# Tuning an antibody Fv against a fervidolysin-like prodomain

A tryptophan in a loop, flanked by a helix and a strand, is the landmark of this binding site. It belongs to the target, a fervidolysin-like N-terminal prodomain domain-containing protein from the Parcubacteria group.

Target sequence: MPTPNGWVSGDVIIFFKKNISEERIKTIISEFWLQIVSSPESPGGMYWLEVPPGTEQEWISRLNNLAEVDQAYPNKYLEEQ

Starting Fv: VH: EVQLQQSGPELVKPGASVKMSCKASGYTSTIHQYHWNKQSHGKSLEWIGYIIPLIDMTGYNHKFKGKATLTVDKSSSTAYMDVRTLTSEDSAVYYCGRPESDYFAYWGQGTTLTVSS VL: DVLMTQTPLSLPVSLGDQASISCRSSQTVLSKTGISLLEWYLQKPGQSPKLLIYKASNRASGVPDRFSGSGSGTDFTLKISRVEAEDLGVYYCFQGHQLPYTFGGGTKLEIK

Modelled complex:
């Protein structure tokens, strides 16, 4: 269910730096007690994570501070213009 | 093997504060989180909150927001919980817990807090 | 908050009996991939809780195979096929899907 600003509830989109192994990435996510909804097929690709509903902004802010993380984003609706 | 050693029992007066500790040993602290649970005598467990040292993130059960404050000393791998403005309803055993993957794999032995006038 | 309701509150048994404990959540505890974020713990007197089952049906390391968990979404069951003396204590279910995380009220497994 989307948040008031169009974010999908419980979703975080995250990219890790290319030099971070898949094994290391899965360890990081597991140590944070987060669920992987979707993993990429290639290094540097998109992970779709599940966080507890209502915690998306805090998780995004904190994950963007990790050295292993390239960028974390909210999941938003695509809108046609 | 991970061990969580909690501080000893506390007997305190109403209105005071208490700070209890949970020291982790058995591996380096890099990407770990600590959870705290309360168990009043003869009752179920209540989840208080968590702290994740690496990213300096906390989350609280709304029932304990303003009552409990979670901190961590990364250099000593020790988590702390400060419980303020104590009443008899705060008398309980407090457990620290540490997830391994998807569940609470490790629990401290508990700290018994008694609030008595 | 997700309310976790356990039944029965007390379960008297004879050693060797099968025991069955129910846990019902007021809201789904399914992740987006259909995994029930539901755990079972046993607490013996004077001890910390000990994990038995995670993700509704997976036994934790060192837990005997007489323990089994089942259910999905909102209705969960813990079964003990042959109760032994070491199994006595209070069983708690726990949901880790939504904040605040919540425990059930407990089921005391005790001798008749």
């Amino acid at each position: 269910m989307p948040t008031p600003n169009g974010w999908v509830s419980g979703d975080v989109i995250i990219f890790f730096k290319k030099n971070i192994s898949e094994e290391r990435i899965k360890t990081i996510i597991s140590e944070f007690w987060l669920q992987i909804v979707s993993s990429p097929e290639s290094p540097g690709g998109m992970y779709w994570l599940e966080v507890p509903p209502g915690t998306e902004q805090e998780w995004i802010s904190r994950l963007n501070n990790l050295a292993e993380v390239d960028q974390a984003y909210p999941n938003k609706y695509l809108e046609e213009q | 093997e991970v061990q969580l050693q909690q501080s000893g029992p506390e007997l305190v007066k109403p209105g005071a504060s208490v700070k209890m500790s949970c020291k982790a040993s058995g591996y380096t602290s890099t990407i770990h989180q600590y959870h705290w649970n309360k168990q009043s005598h003869g009752k179920s467990l209540e989840w208080i909150g968590y702290i994740i040292p690496l990213i300096d993130m906390t989350g609280y059960n709304h029932k304990f927001k303003g009552k409990a404050t979670l901190t961590v000393d990364k250099s000593s791998s020790t988590a702390y919980m400060d419980v303020r403005t104590l009443t008899s309803e705060d008398s309980a055993v407090y457990y620290c817990g540490r997830p391994e993957s998807d569940y609470f794999a490790y629990w401290g032995q508990g700290t018994t807090l008694t609030v008595s006038s | 908050d997700v309310l976790m309701t356990q039944t029965p509150l007390s379960l008297p048994v004879s050693l060797g009996d099968q025991a069955s404990i129910s846990c019902r959540s007021s809201q789904t505890v399914l992740s987006k991939t259909g995994i029930s974020l539901l755990e079972w713990y046993l607490q013996k007197p004077g001890q910390s809780p000990k994990l038995l089952i995670y993700k509704a049906s997976n036994r934790a390391s060192g837990v005997p195979d007489r323990f089994s968990g089942s259910g999905s979404g909102t209705d969960f069951t813990l079964k003990i096929s042959r109760v032994e003396a070491e199994d006595l204590g209070v069983y708690y279910c726990f949901q880790g899907h939504q904040l605040p995380y919540t425990f059930g009220g407990g089921t005391k497994l005790e001798i008749k």

Structures and binding changes alike come from a prediction model, not from measurement. Binder residues are marked HC (heavy chain) or LC (light chain) and numbered sequentially along each chain; unmarked residues are the target's. Each round mutates the best design so far, called the reference.

Round 1. By the model's reckoning, the variant with LC S31→Y and LC T33→F binds more weakly than the reference. In CDR-L1, the tyrosine reaches Q35 and E50, while the phenylalanine keeps the contact with V37. Across the site, HC I31 and HC I52 lose F32, suggesting that the added bulk shifts the Fv.

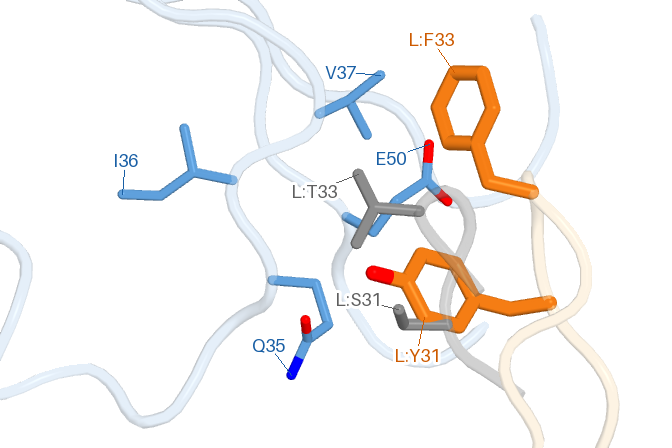
LC S31→Y and LC T33→F near Q35, V37 and E50, with old side chains gray, new ones orange and target residues blue. Dashes in these pictures mark polar contacts in a single prediction; the text goes by what most predictions agree on, which may be fewer bonds.

Round 2. Note that LC G96→Y is expected to strengthen the complex. This CDR-L3 glycine has no lasting target contact, whereas tyrosine lies against W33, the landmark tryptophan. LC F94 also meets W33, although LC L99 leaves P52. Covering the broad indole ring probably explains the gain, and the mutation is kept.

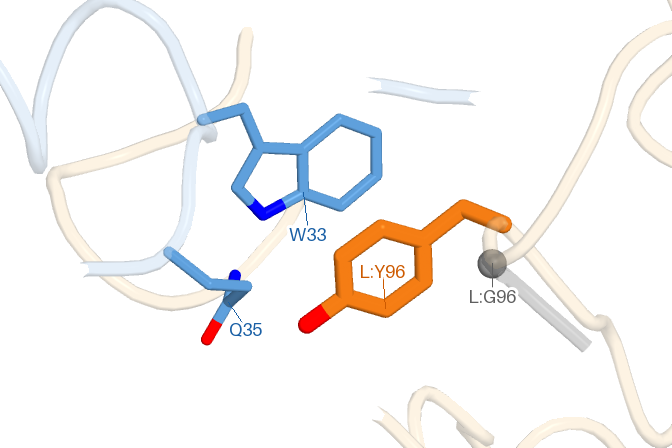
LC G96→Y beside target W33 and Q35.

Round 3. Given HC S101→D, the variant is expected to bind about as well as the reference. The CDR-H3 serine only grazes S30, E31 and W33, and aspartate grazes W33 alone. The new charge finds no partner, and the reference stands.

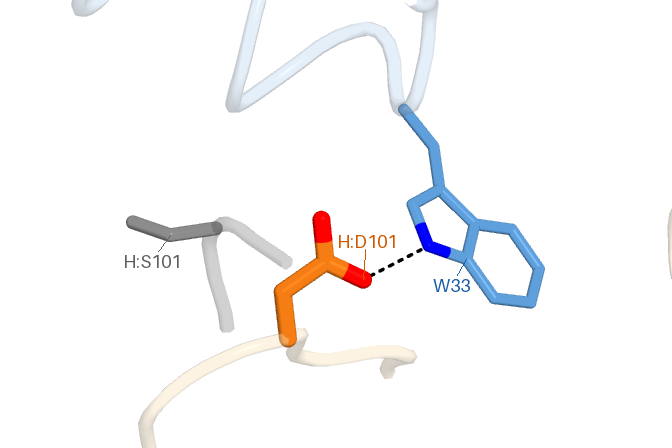
HC S101→D near target W33, with the old binder laid onto the new pose.

Round 4. The model rates the LC K32→H variant a weaker binder than the reference. This CDR-L1 lysine forms a salt bridge with D11, hydrogen-bonds to the S9 backbone and rests against G10. Histidine keeps the contacts with V37 and E50, but loses S9 and G10 and offers D11 only a hydrogen bond. Being shorter and mostly neutral, it seems less suited to this acidic patch.

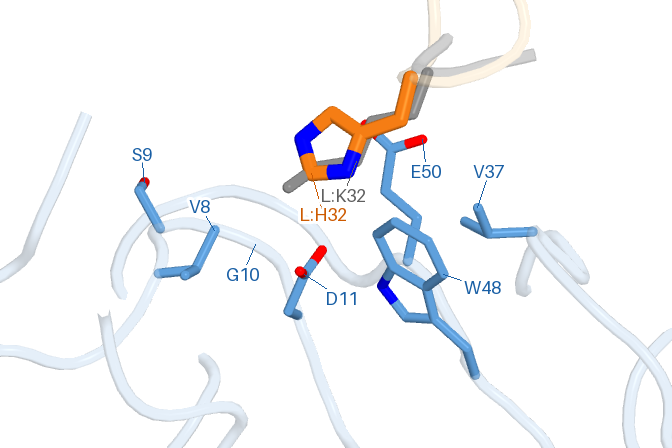
LC K32→H among target S9, G10, D11, V37 and E50.

Round 5. HC E100→H is expected to leave the strength of the complex about unchanged. The CDR-H3 glutamate has no steady partner, and histidine merely brushes W33. A salt bridge appears between HC R98 and E31 without evident benefit, and the mutation is dropped.

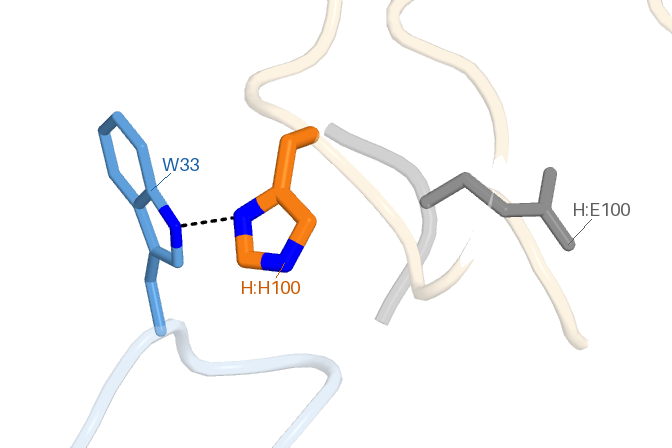
HC E100→H near target W33, with the old binder laid onto the new pose.

Round 6. With HC P53→A and HC Y103→K, the variant is predicted to surpass the reference in binding. The CDR-H2 position has no stable contact before or after, the CDR-H3 position only skims W33, and HC I55 loses L66. These contacts do not explain the gain. Both mutations are carried forward, though neither can be credited alone.

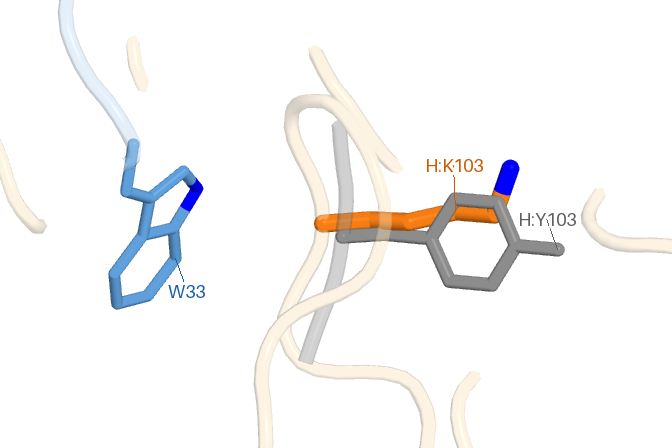
HC Y103→K beside target W33.

Round 7. By the model's reckoning, the HC D56→F variant is about as good a binder as the reference. This CDR-H2 residue hydrogen-bonds to R62 through its backbone, which may be why so different a side chain is tolerated. HC I55 regains L66, but the reference stays.

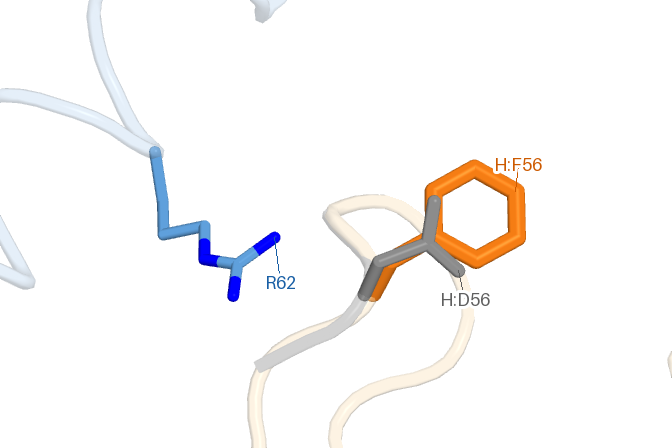
HC D56→F beside target R62.

Round 8. Together, HC Q33→I and HC F104→L are expected to weaken the complex. The CDR-H1 glutamine hydrogen-bonds to the backbone of E31 and F32, which isoleucine's nonpolar side chain cannot do. In CDR-H3, leucine gives up phenylalanine's contact with W33. Either loss could be responsible.

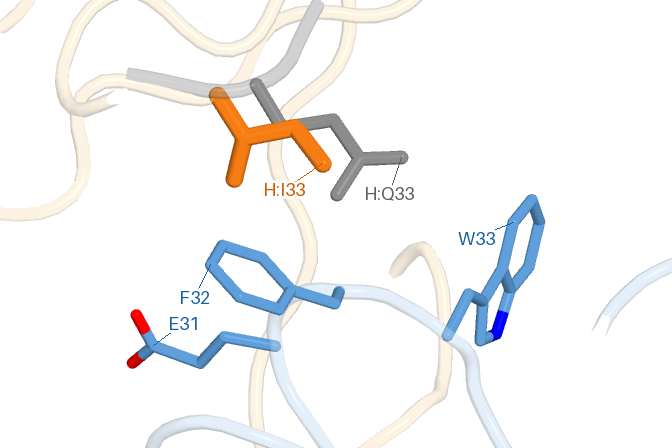
HC Q33→I near target E31, F32 and W33.

Round 9. Given HC S29→R and HC I55→W, predicted binding falls short of the reference. Arginine turns a CDR-H1 hydrogen bond to E31 into a salt bridge. In CDR-H2, tryptophan keeps F32, W59 and R62, adds L63 and L66, and bonds to R62 through its backbone. However, HC L54 loses L66 and HC D56 loses its bond to R62, so the large ring may be displacing its neighbours.

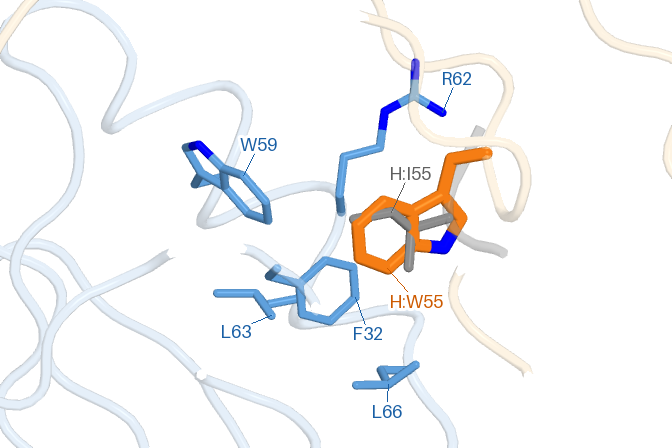
HC I55→W among target F32, W59, R62, L63 and L66.

Round 10. The model makes the variant with HC P99→S and LC L37→F a far weaker binder than the reference. The CDR-H3 serine still touches W33, and the CDR-L1 phenylalanine adds E50 to its contact with Q35. Yet hydrogen bonds from HC Q33 to F32 and from HC D102 to W33 disappear, and LC F94 parts from W33. A loosened CDR-H3 or a crowded CDR-L1 could be the cause.

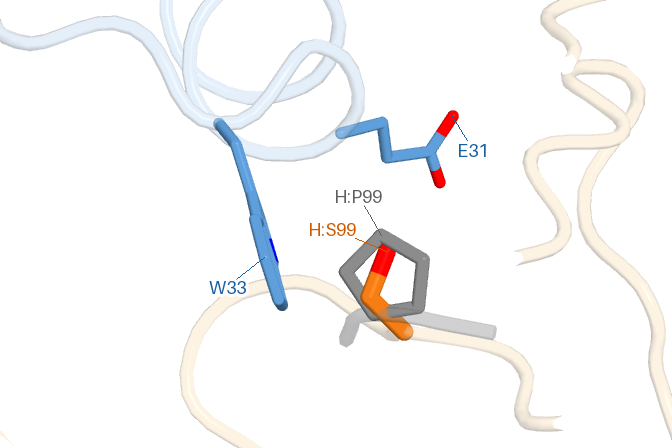
HC P99→S near target E31 and W33.

Round 11. Note that HC I55→W with LC K32→H is expected to weaken the complex greatly. Histidine holds only a hydrogen bond to D11 in place of the lysine's network. Tryptophan again coincides with HC L54 losing L66 and HC D56 losing R62, while LC F94 leaves W33. The drop exceeds that for histidine alone, suggesting that tryptophan adds to the cost.

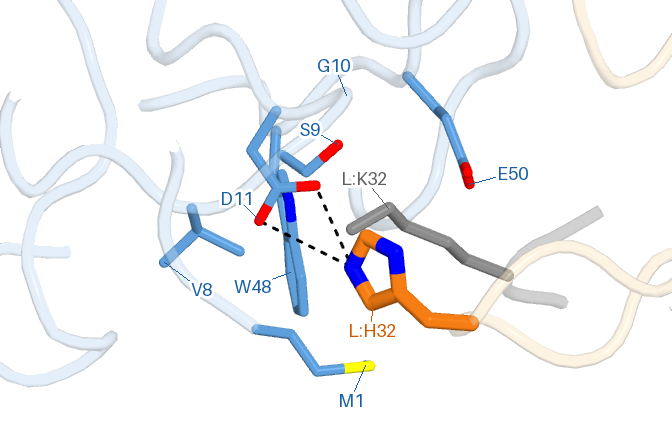
LC K32→H near target S9, G10, D11 and E50.

Round 12. Given LC Y96→F, the variant is expected roughly to equal the reference in binding. Either ring sits against W33, so the hydroxyl appears dispensable. HC D102 loses its backbone bond to W33 at no clear cost, and the reference keeps tyrosine.

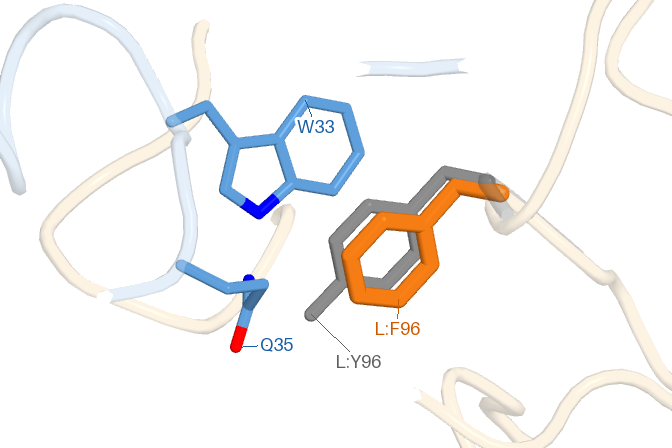
LC Y96→F beside target W33 and Q35.

Round 13. As modelled, the variant with HC Q33→E and LC K32→R binds more weakly than the reference. Glutamate touches F32 but loses the hydrogen bonds to the E31 and F32 backbone, plausibly because it lacks glutamine's amide donor. Arginine preserves the bonds to S9, D11 and E50 but no longer nestles against G10 or E50. Their effects cannot be separated.

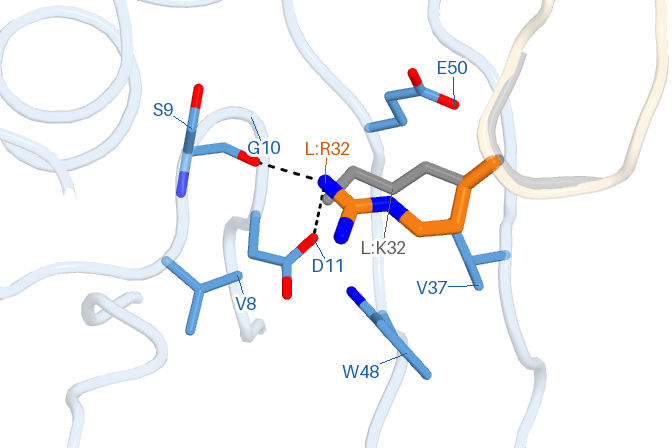
LC K32→R among target S9, D11, V37 and E50.

Round 14. HC D56→I and LC Q98→W are together expected to weaken the complex. The first retains the backbone bond to R62, and the second, in CDR-L3, stays against P53. Elsewhere, LC K32 loses G10, LC L99 trades T55 for P52, and HC I55 gains L66. These mixed shifts offer no clear explanation.

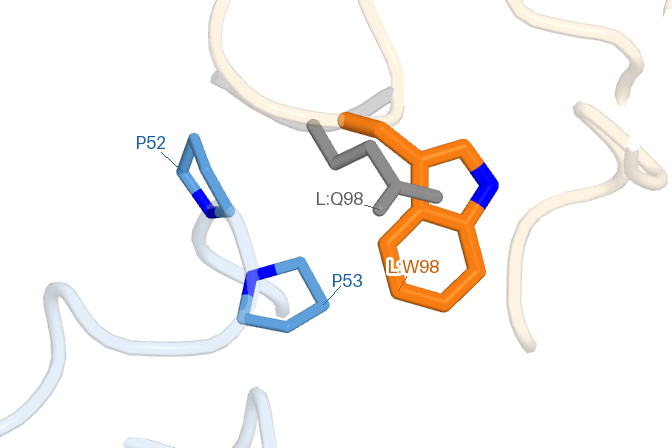
LC Q98→W beside target P52 and P53.

Round 15. With HC I31→V and HC P99→V, the variant is predicted to bind better than the reference. The CDR-H1 valine keeps E31 and F32, and the CDR-H3 valine keeps W33. Around them, HC T30 gains a hydrogen bond to R24, HC L54 reaches F32 and HC I55 reaches L66, though LC Y101 leaves W33. The heavy chain may be settling more snugly, and both mutations are kept.

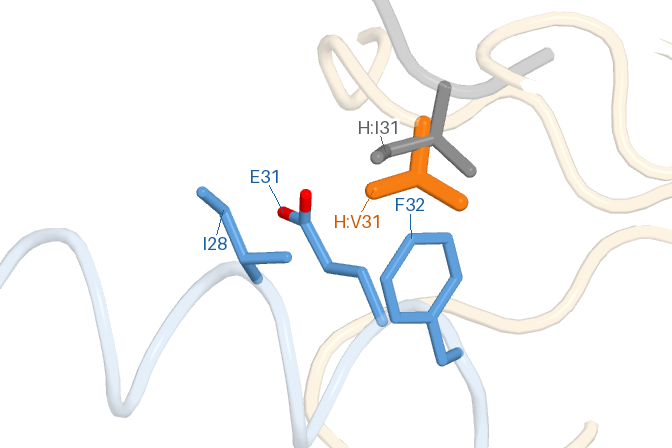
HC I31→V near target I28, E31 and F32.

Round 16. By the model's reckoning, the variant with HC V31→I and LC Y96→S is a weaker binder than the reference. Both positions keep their partners, but the contacts just gained by HC T30, HC L54 and HC I55 vanish. The larger isoleucine may unseat the heavy chain, or serine may cover W33 less well than a ring does.

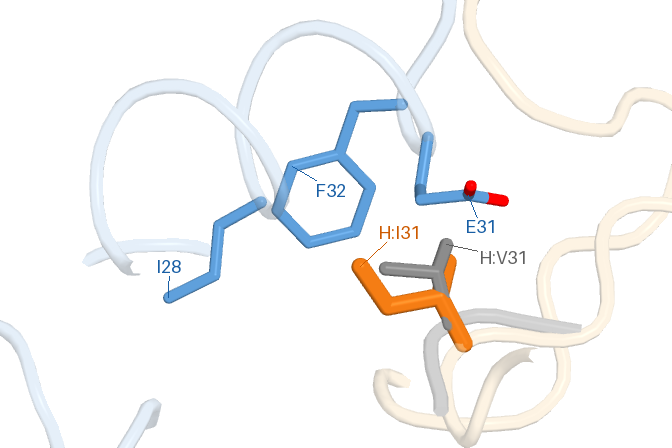
HC V31→I near target I28, E31 and F32.

The best design is that of round 15, predicted to bind far better than the start, with a confidently modelled interface. It carries HC I31→V, HC P53→A, HC P99→V, HC Y103→K and LC G96→Y.

Final Fv: VH: EVQLQQSGPELVKPGASVKMSCKASGYTSTVHQYHWNKQSHGKSLEWIGYIIALIDMTGYNHKFKGKATLTVDKSSSTAYMDVRTLTSEDSAVYYCGRVESDKFAYWGQGTTLTVSS VL: DVLMTQTPLSLPVSLGDQASISCRSSQTVLSKTGISLLEWYLQKPGQSPKLLIYKASNRASGVPDRFSGSGSGTDFTLKISRVEAEDLGVYYCFQYHQLPYTFGGGTKLEIK

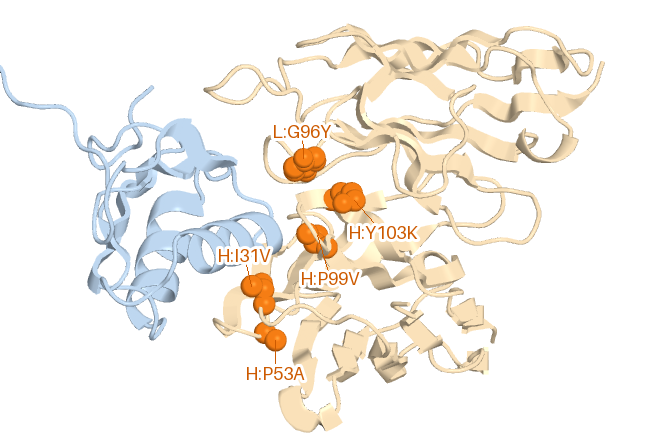
The final complex, with the target pale blue, the binder pale orange and side chains that differ from the start as orange spheres.

The predictions favor a binder that surrounds W33 with nonpolar surface: tyrosine or phenylalanine at LC 96, alongside LC F94, HC V99 and HC F104. They also favor lysine at LC 32, long and charged enough to engage both D11 and the S9 backbone, and probably glutamine at HC 33 for the backbone of E31 and F32. The patch around F32, W59 and L66 appears to suit the medium-sized hydrophobic side chains of HC I52, HC L54, HC I55 and HC M57. Valines at HC 31 and HC 99 are favored as a pair, as are HC A53 and HC K103.

The predictions disfavor histidine at LC 32. Less certainly, because the evidence comes from paired mutations, they argue against tryptophan at HC 55, serine at HC 99, losing the amide at HC 33, and adding aromatic bulk to CDR-L1.